# Antibody substitutions against a bacterial resolvase domain

The target was the N-terminal domain of a bacterial resolvase, a type of enzyme that recombines DNA. The site combined its exposed N-terminus, neighbouring loops and strands, and parts of nearby helices.

Target sequence: MFRAGLYARVSTDDQQTMPLQIRALREYTVRRGWMIALQVKEIGSGASERQLREKLLEAARRREIDVVLVWRLDRWGRSVADLLATLQELEHLGVGFVSLTEALDL

Starting antibody Fv: VH: QVQLQQSGGGSVKPGGSLKLSCSASGFTVSNDIMSWVRQTPEKRLEWVASMSHDGKTLYPDTVKGRFTISRDTVKNIVYLQMSSLRSEDTAMYYCVRHYGDKSYWGQGTTVTVSS VL: DVLLTQTPLSLPVSLGEQASISCRSSQSLDLFLAKFVIEWYLQKPGQSPKLLIYKDSFRASGVPDRFSGSGSGTDFTLKISRVEAEDLGIYYCFQSFELPPTFGGGTKLEIK

This is the structural model for those sequences.
Amino acid sequence: MFRAGLYARVSTDDQQTMPLQIRALREYTVRRGWMIALQVKEIGSGASERQLREKLLEAARRREIDVVLVWRLDRWGRSVADLLATLQELEHLGVGFVSLTEALDL
Amino acid sequence: QVQLQQSGGGSVKPGGSLKLSCSASGFTVSNDIMSWVRQTPEKRLEWVASMSHDGKTLYPDTVKGRFTISRDTVKNIVYLQMSSLRSEDTAMYYCVRHYGDKSYWGQGTTVTVSS
Amino acid sequence: DVLLTQTPLSLPVSLGEQASISCRSSQSLDLFLAKFVIEWYLQKPGQSPKLLIYKDSFRASGVPDRFSGSGSGTDFTLKISRVEAEDLGIYYCFQSFELPPTFGGGTKLEIK
């Protein structure tokens, strides 16, 4: 079975949308028949460091997940450099990346 | 050592029932995804059931409603209850543990469905 | 359902030769960055299937480096650089990316 790591992030001003984000991610995994191996929820301002995202990267390094699933790209990375660096690490580890609301042409 | 020891196969007429057992050691069956995969006499492999660590079950349409995967977490056993058996269910049945990027297969149990 | 078509169905080889087995899926991936889908299994005579390759190209623990996997999209390949007697058996590709999980039809590697 394909194992998913879910990452959800909202701002401190928008915490009430977290359940909608989580529901969408979970519904997607049900449609695909994927197992949820790890779910990470993070609350922070837009420029904040993504400390809890590191839990997913560590799970990828331990070969515990097959794909990272996010609602939008800006939930995962806030700069092009950060996004590219983390996606390249996932690729080297054999871990996929899916954004539900955006096409990512890599 | 991780081991999967299977039992419970045999011969049965169409419409009959069998219950396969998969006794696990070296891990706890509720911690991992457990599956049943069958191999037909033509050597084709087919997935027939899975149970996630939280107990969610999945089946292909070919066996849905006839086969039930279950577990006993005290005895550390995974079961496949098969009913309304058909000749096309004749196969070697494997219990499979999914752990990390690895899969561990039991020795197989033969099920023969014939008139 | 995702159909995995393996070719050839039977692959006779001499020991020491290179072998190449193809797996073609009936559907492309529909996920944006979903990669690393295909697993390869070897079933030796009288044994259960054993994992050789996962996520298209990663060797399982204990698998010799003469085995390599490659491919993307709909076309995937398993190569054996120098076939040894212990490599004989039936090879299967497998995907669990789309429900239901499906296996290829198998490729029997046998002595010429």
């Amino acid at each position: 079975m394909f194992r998913a790591g879910l990452y959800a992030r909202v701002s401190t001003d928008d915490q009430q949308t977290m359940p909608l984000q989580i529901r969408a991610l979970r519904e997607y995994t049900v449609r695909r028949g994927w197992m949820i191996a790890l779910q990470v929820k993070e609350i922070g301002s837009g420029a904040s460091e993504r400390q809890l995202r590191e839990k997913l990267l560590e799970a990828a390094r331990r070969r515990e997940i097959d794909v990272v699933l996010v609602w939008r790209l800006d939930r995962w990375g806030r700069s092009v450099a950060d996004l590219l660096a983390t996606l390249q690490e996932l690729e080297h580890l054999g871990v996929g990346f899916v954004s539900l609301t955006e096409a990512l042409d890599l | 050592q991780v081991q999967l020891q299977q039992s419970g196969g045999g011969s049965v007429k169409p419409g009959g029932s069998l219950k396969l057992s998969c006794s696990a050691s070296g891990f706890t069956v509720s911690n991992d995804i457990m599956s049943w995969v069958r191999q037909t006499p033509e050597k084709r492999l087919e997935w027939v059931a899975s149970m996630s660590h939280d107990g969610k079950t999945l089946y292909p349409d070919t066996v849905k409603g006839r086969f039930t995967i279950s577990r006993d977490t005290v005895k550390n056993i995974v079961y496949l209850q098969m009913s309304s058996l058909r000749s096309e269910d004749t196969a070697m049945y494997y219990c499979v543990r999914h752990y990390g990027d690895k899969s561990y297969w039991g020795q197989g149990t033969t099920v023969t469905v014939s008139s | 359902d995702v159909l995995l078509t393996q070719t050839p169905l039977s692959l006779p080889v001499s020991l020491g030769e290179q072998a190449s087995i193809s797996c073609r899926s009936s559907q492309s991936l529909d996920l944006f960055l979903a990669k690393f889908v295909i697993e390869w299994y070897l079933q030796k005579p009288g044994q259960s299937p054993k994992l050789l390759i996962y996520k298209d190209s990663f060797r399982a623990s204990g698998v010799p480096d003469r085995f390599s996997g490659s491919g993307s999209g709909t076309d995937f390949t398993l190569k054996i650089s120098r076939v040894e007697a212990e490599d004989l058996g039936i090879y299967y590709c497998f995907q669990s990316f789309e429900l239901p999980p499906t296996f290829g039809g198998g490729t029997k590697l046998e002595i010429k």

All structures and binding effects described here were inferred by computation, and none was observed experimentally. Numbering runs sequentially along each chain, and residues without a heavy-chain or light-chain label belong to the target. Each variant was built on and compared with the reference, the best design up to that point.

## Heavy-chain K56→S

This substitution brought a predicted gain and became the reference. In CDR-H2, the lysine had made no steady contact, and the serine only grazed target V30. The pose shifted, bringing heavy-chain H53 against target I36 and heavy-chain H98 against M1, while a salt bridge to R63 was lost. Any benefit probably came from this repositioning.

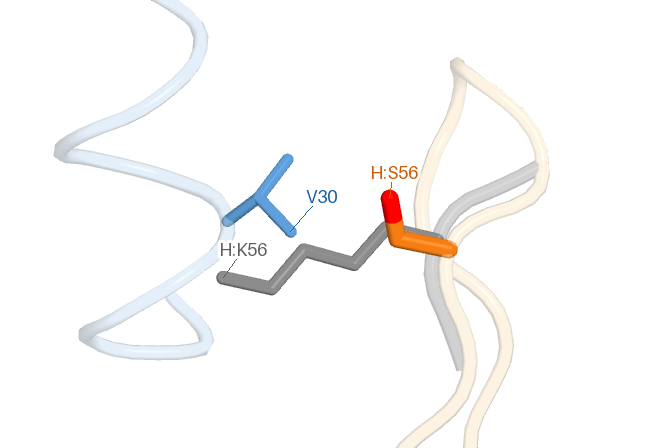
Heavy-chain K56→S near target V30, with the old binder laid onto the new pose; the old side chain is gray, the new orange and target residues blue. In every panel, a dashed line is a polar contact in that particular model; a bond that most other predictions lack is treated as absent in the text.

## Heavy-chain D54→F with light-chain S96→W and F97→S

Predicted affinity was far lower, and no reliable pose emerged. In CDR-L3, light-chain S96 had hydrogen-bonded to the target F2 backbone, while light-chain F97 lay against F2 and W34. Crowding the first position and stripping the ring from the second may have disrupted this fit. Heavy-chain D54 had only brushed V30.

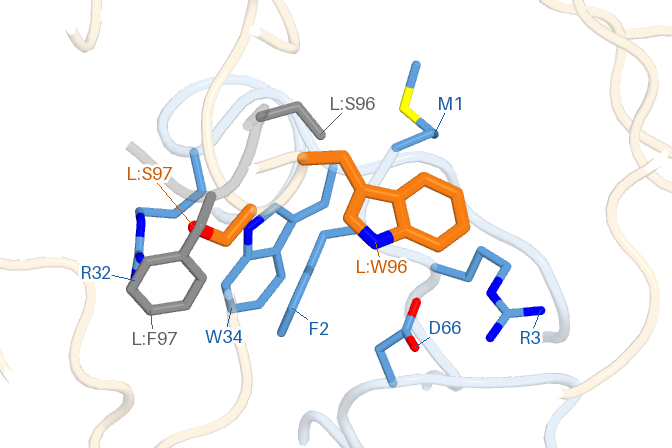
Light-chain S96→W and F97→S with target M1, F2, R3, R32, W34 and D66.

## Heavy-chain I33→Y and H98→A with light-chain F58→W

This variant was predicted to bind worse. Heavy-chain Y33 reached beyond target M35 to M1 and G33, and light-chain W58 added L93 and G94. However, heavy-chain A98 nearly lost M1, and in the shifted pose light-chain F32 lost its backbone bond with target F97. The larger rings apparently did not compensate.

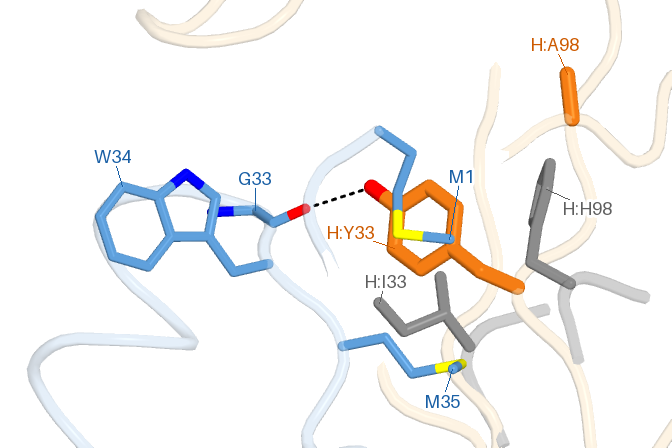
Heavy-chain I33→Y and H98→A with target M1, G33, W34 and M35.

## Heavy-chain D54→L with light-chain L33→H and S96→L

A large predicted loss followed, with no dependable model of the complex. Light-chain L33 had rested against target L87 and E91, where a polar histidine might fit less well. Heavy-chain D54 and light-chain S96 were again replaced together, so the cause remained unresolved.

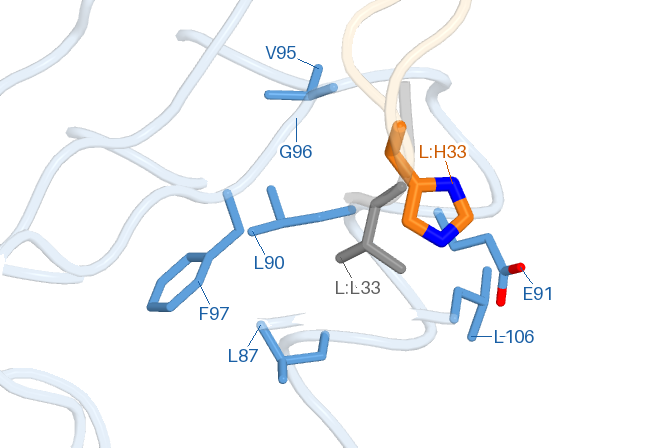
Light-chain L33→H near target L87 and E91, with the variant laid onto the earlier pose.

## Heavy-chain Y99→F and D101→V with light-chain F94→E

These substitutions were expected to hurt badly, and the pose became uncertain. The two CDR-H3 residues had scarcely touched target M35 and R3. Light-chain F94 had packed against M1, so placing a charge beside that nonpolar side chain was a plausible cause.

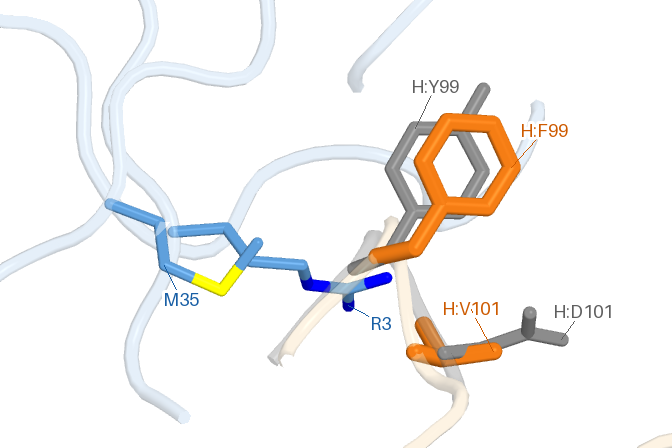
Heavy-chain D101→V and Y99→F near target R3 and M35, with the variant laid onto the earlier pose.

## Heavy-chain N31→D and Y99→G with light-chain L99→H

Predicted affinity rose, and all three were carried forward. Neither new heavy-chain residue made steady contact, and light-chain H99 kept target G33 but lost the leucine's contact with R32. Elsewhere, heavy-chain I33, S50 and S52 gained contacts with R3, M1 and M35, respectively. The improvement seemed indirect and could not be assigned to one substitution.

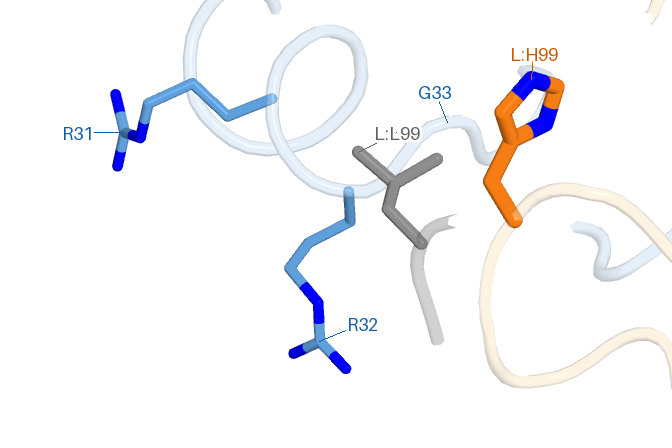
Light-chain L99→H beside target R31, R32 and G33.

## Light-chain L31→M, K55→D and F97→W

The model predicted much worse binding and found no convincing pose. Light-chain K55 had formed a salt bridge with target D66, which aspartate would be expected to repel. The other substitutions may have disturbed nonpolar packing around target F2.

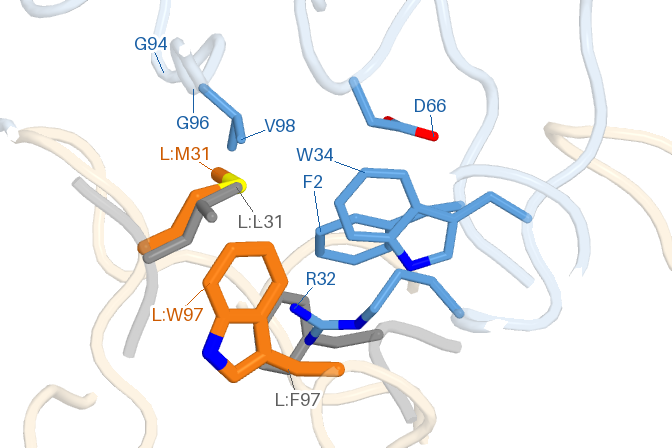
Light-chain F97→W and L31→M among target F2, W34, G96 and their neighbours.

## Heavy-chain H53→V and S103→T with light-chain I38→L

This combination was predicted to be helpful and became the reference. Heavy-chain H53 had already hydrogen-bonded to the target I36 backbone; valine bonded backbone to backbone and packed against I36 as well as A37. Heavy-chain S52 also gained a hydrogen bond to I36. Valine favours extended backbones and may have suited this pairing, although it was not tested alone. The other two positions made no steady contact.

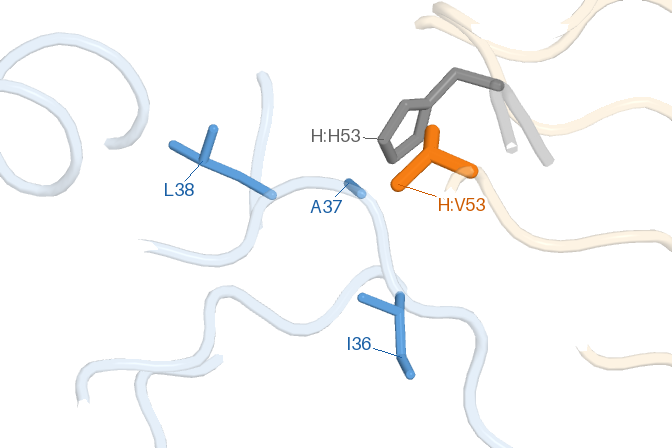
Heavy-chain H53→V beside target I36, A37 and L38.

## Heavy-chain I33→T with light-chain F32→Y and S96→L

Predicted affinity fell sharply. The smaller, polar heavy-chain T33 gave up most packing on target R3 and M35–A37, and the neighbouring hydrogen bonds to I36 disappeared. Light-chain Y32 touched V98 but lost target F97 and L104–L106, while light-chain L96 still contacted M1 and F2. Two hydrophobic patches had thus loosened together.

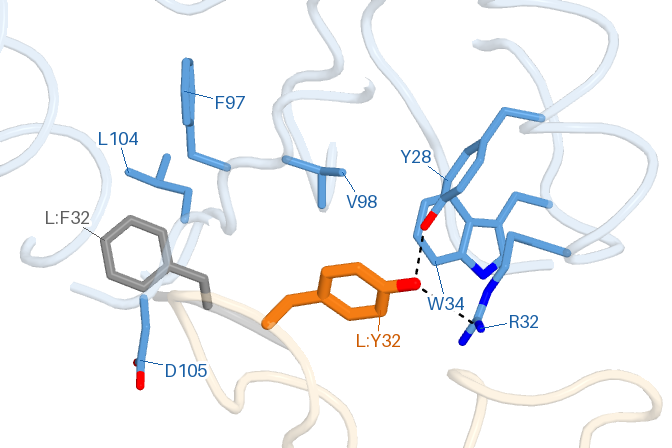
Light-chain F32→Y among target F97, V98, L104, D105 and their neighbours.

## Light-chain A34→I

Isoleucine here was predicted to be harmful. It packed against target G94 and V95, which alanine had only skimmed, but two hydrogen bonds vanished: light-chain K35 to G94 and light-chain E39 to M1. The extra bulk probably displaced CDR-L1, showing how added contact can carry a cost.

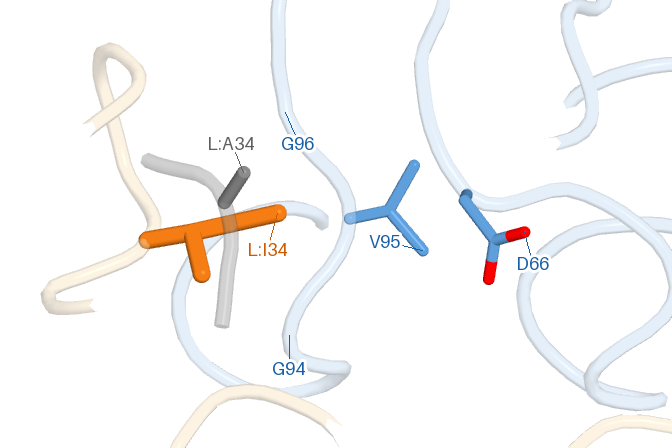
Light-chain A34→I near target D66, G94, V95 and G96.

## Heavy-chain L58→N with light-chain F58→D and F94→I

The result was a large predicted loss. Light-chain D58 formed a salt bridge with target R63, but heavy-chain N58 lost the leucine's packing on G33 and M35. Light-chain I94 no longer reached M1, and light-chain E39 lost its bond there. The new charge pair apparently could not offset these losses.

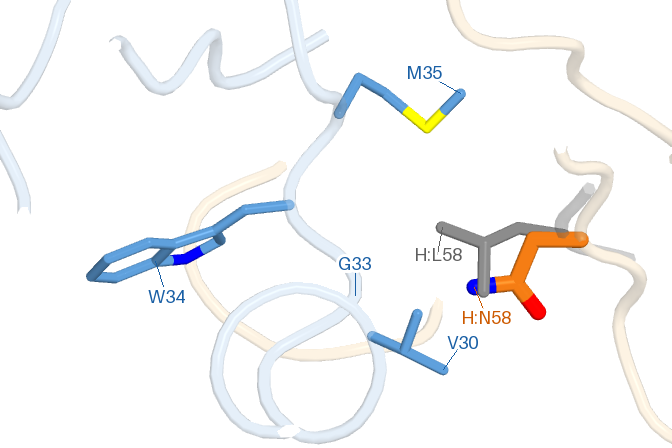
Heavy-chain L58→N near target V30, G33, W34 and M35.

## Heavy-chain S50→R with light-chain L29→H and F58→L

This variant was predicted to bind far worse. Heavy-chain R50 traded the serine's contact with target M35 for M1 and a hydrogen bond to the G33 backbone. Meanwhile, heavy-chain S52 lost I36 and heavy-chain I33 lost A37. The light-chain changes looked minor: H29 lost a faint touch on F2, and L58 kept R63.

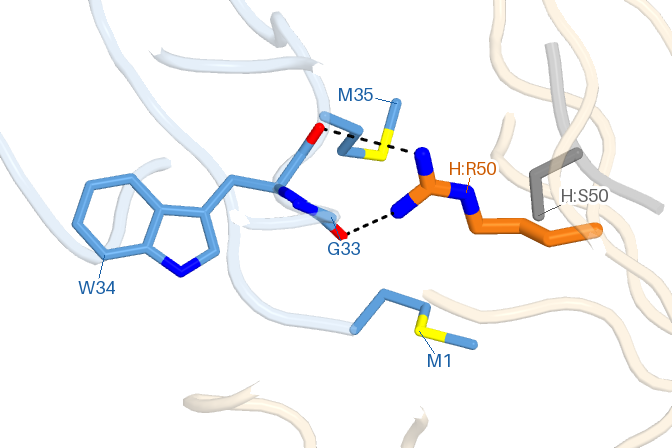
Heavy-chain S50→R with target M1, G33, W34 and M35.

## Heavy-chain S50→R and G100→H with light-chain Y54→R

Predicted affinity was lower. Heavy-chain R50 again bonded to target G33, and the same I36 and A37 contacts were lost. Heavy-chain H100 gained packing on E64, but light-chain R54 gave up the tyrosine's hydrogen bond to R63 and put positive charge near target R3, probably adding repulsion.

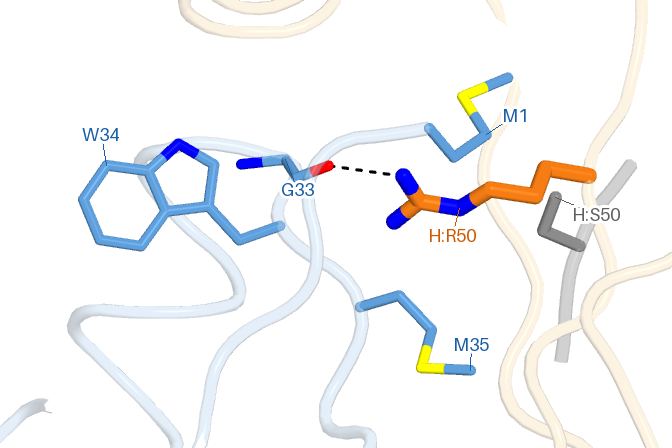
Heavy-chain S50→R beside target M1 and G33–M35.

## Heavy-chain V53→I with light-chain L33→I and K35→D

Predicted binding was essentially unchanged, so the reference stayed. Heavy-chain I53 preserved the backbone bond with target I36 and also reached L38. Light-chain I33 moved from L87 and E91 to F2, V67 and G96, partly replacing light-chain L31, while light-chain D35 lost the bond to G94. Gains and losses may have cancelled.

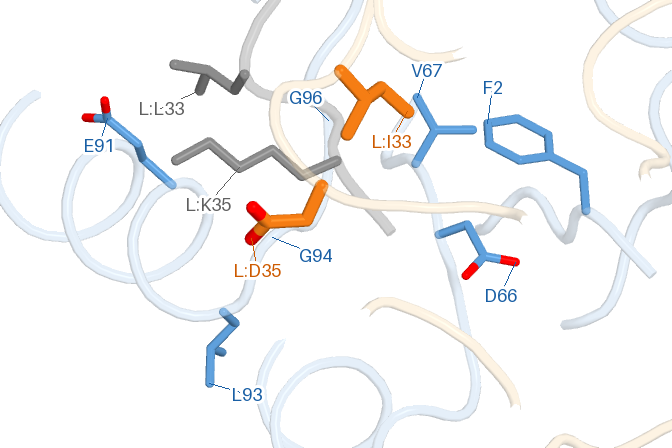
Light-chain L33→I and K35→D near target F2, V67, E91 and G94, with the old binder laid onto the new pose.

## Light-chain F36→I

This substitution was predicted to be harmless but offered no gain and was not kept. The phenylalanine had barely reached target G94, whereas isoleucine packed on F2. In exchange, light-chain S96 lost packing on F2, and light-chain E98 lost its salt bridge with R32.

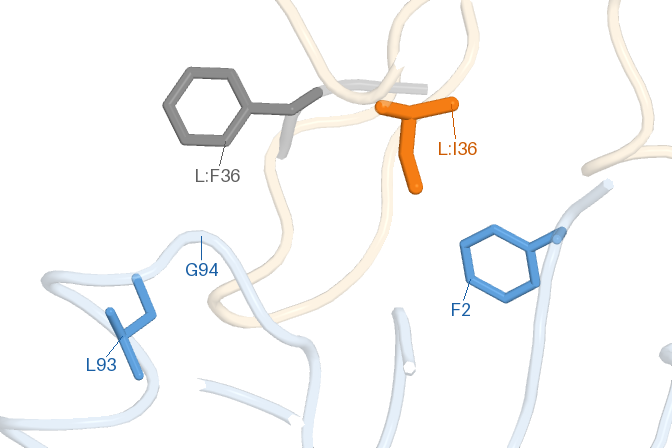
Light-chain F36→I with target F2, L93 and G94.

## Heavy-chain S50→R, L58→F and K102→R

Together these were expected to hurt substantially. Heavy-chain F58 left target G33 and M35 for V30, and heavy-chain R102 lost the lysine's salt bridge with E64. As in both earlier variants with heavy-chain R50, a bond to G33 appeared while heavy-chain S52 lost its bond to I36, suggesting that the long arginine pushed CDR-H2 out of place.

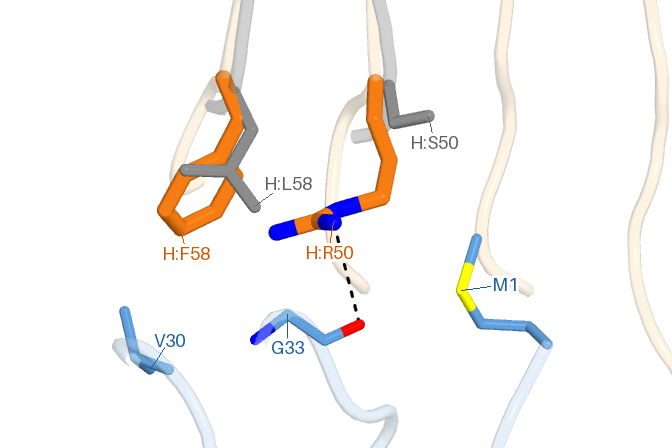
Heavy-chain S50→R and L58→F near target M1, V30 and G33, with the old binder laid onto the new pose.

## Heavy-chain L58→R

Predicted affinity stayed about level, and leucine was retained. Arginine lost target G33 but kept M35, added V30, and hydrogen-bonded to T29 and the W34 backbone. Its long aliphatic stem probably stood in for leucine, preserving the M35 packing that asparagine and phenylalanine had lost.

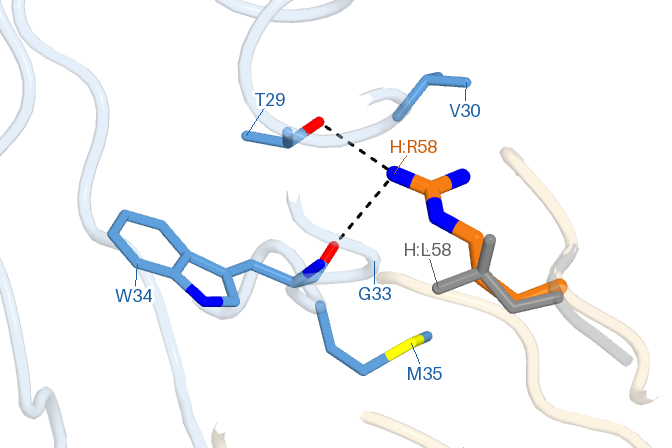
Heavy-chain L58→R with target T29, V30, G33, W34 and M35.

## The final design and what the target wants

The best design carried heavy-chain N31→D, H53→V, K56→S, Y99→G and S103→T, plus light-chain I38→L and L99→H. It was predicted to bind far better than the start, with a confidently modelled interface.

Final sequence: VH: QVQLQQSGGGSVKPGGSLKLSCSASGFTVSDDIMSWVRQTPEKRLEWVASMSVDGSTLYPDTVKGRFTISRDTVKNIVYLQMSSLRSEDTAMYYCVRHGGDKTYWGQGTTVTVSS VL: DVLLTQTPLSLPVSLGEQASISCRSSQSLDLFLAKFVLEWYLQKPGQSPKLLIYKDSFRASGVPDRFSGSGSGTDFTLKISRVEAEDLGIYYCFQSFEHPPTFGGGTKLEIK

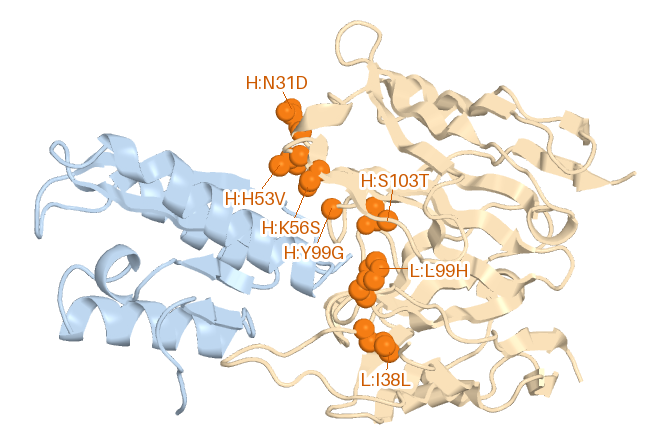
The final complex, with the target pale blue, the binder pale orange and side chains differing from the start as orange spheres.

The predictions favoured close packing supported by backbone hydrogen bonds. Along target M35–A37, they preferred branched nonpolar residues at heavy-chain 33 and 53, serines at heavy-chain 50 and 52, and leucine or arginine at heavy-chain 58. Around target M1 and F2, they favoured light-chain F94 and F97 with a small light-chain S96, while light-chain F32 covered target F97 and L104–L106. Polar partners completed the site: light-chain K55 for D66, light-chain Y54 for R63, and heavy-chain K102 for E64.

The models argued against bulk at light-chain 34 and, less directly, arginine at heavy-chain 50, larger residues at light-chain 96, and like charges near target R3 or D66. Most of these preferences came from combined substitutions and remained tentative. Overall, new contacts tended not to help when they displaced the existing fit.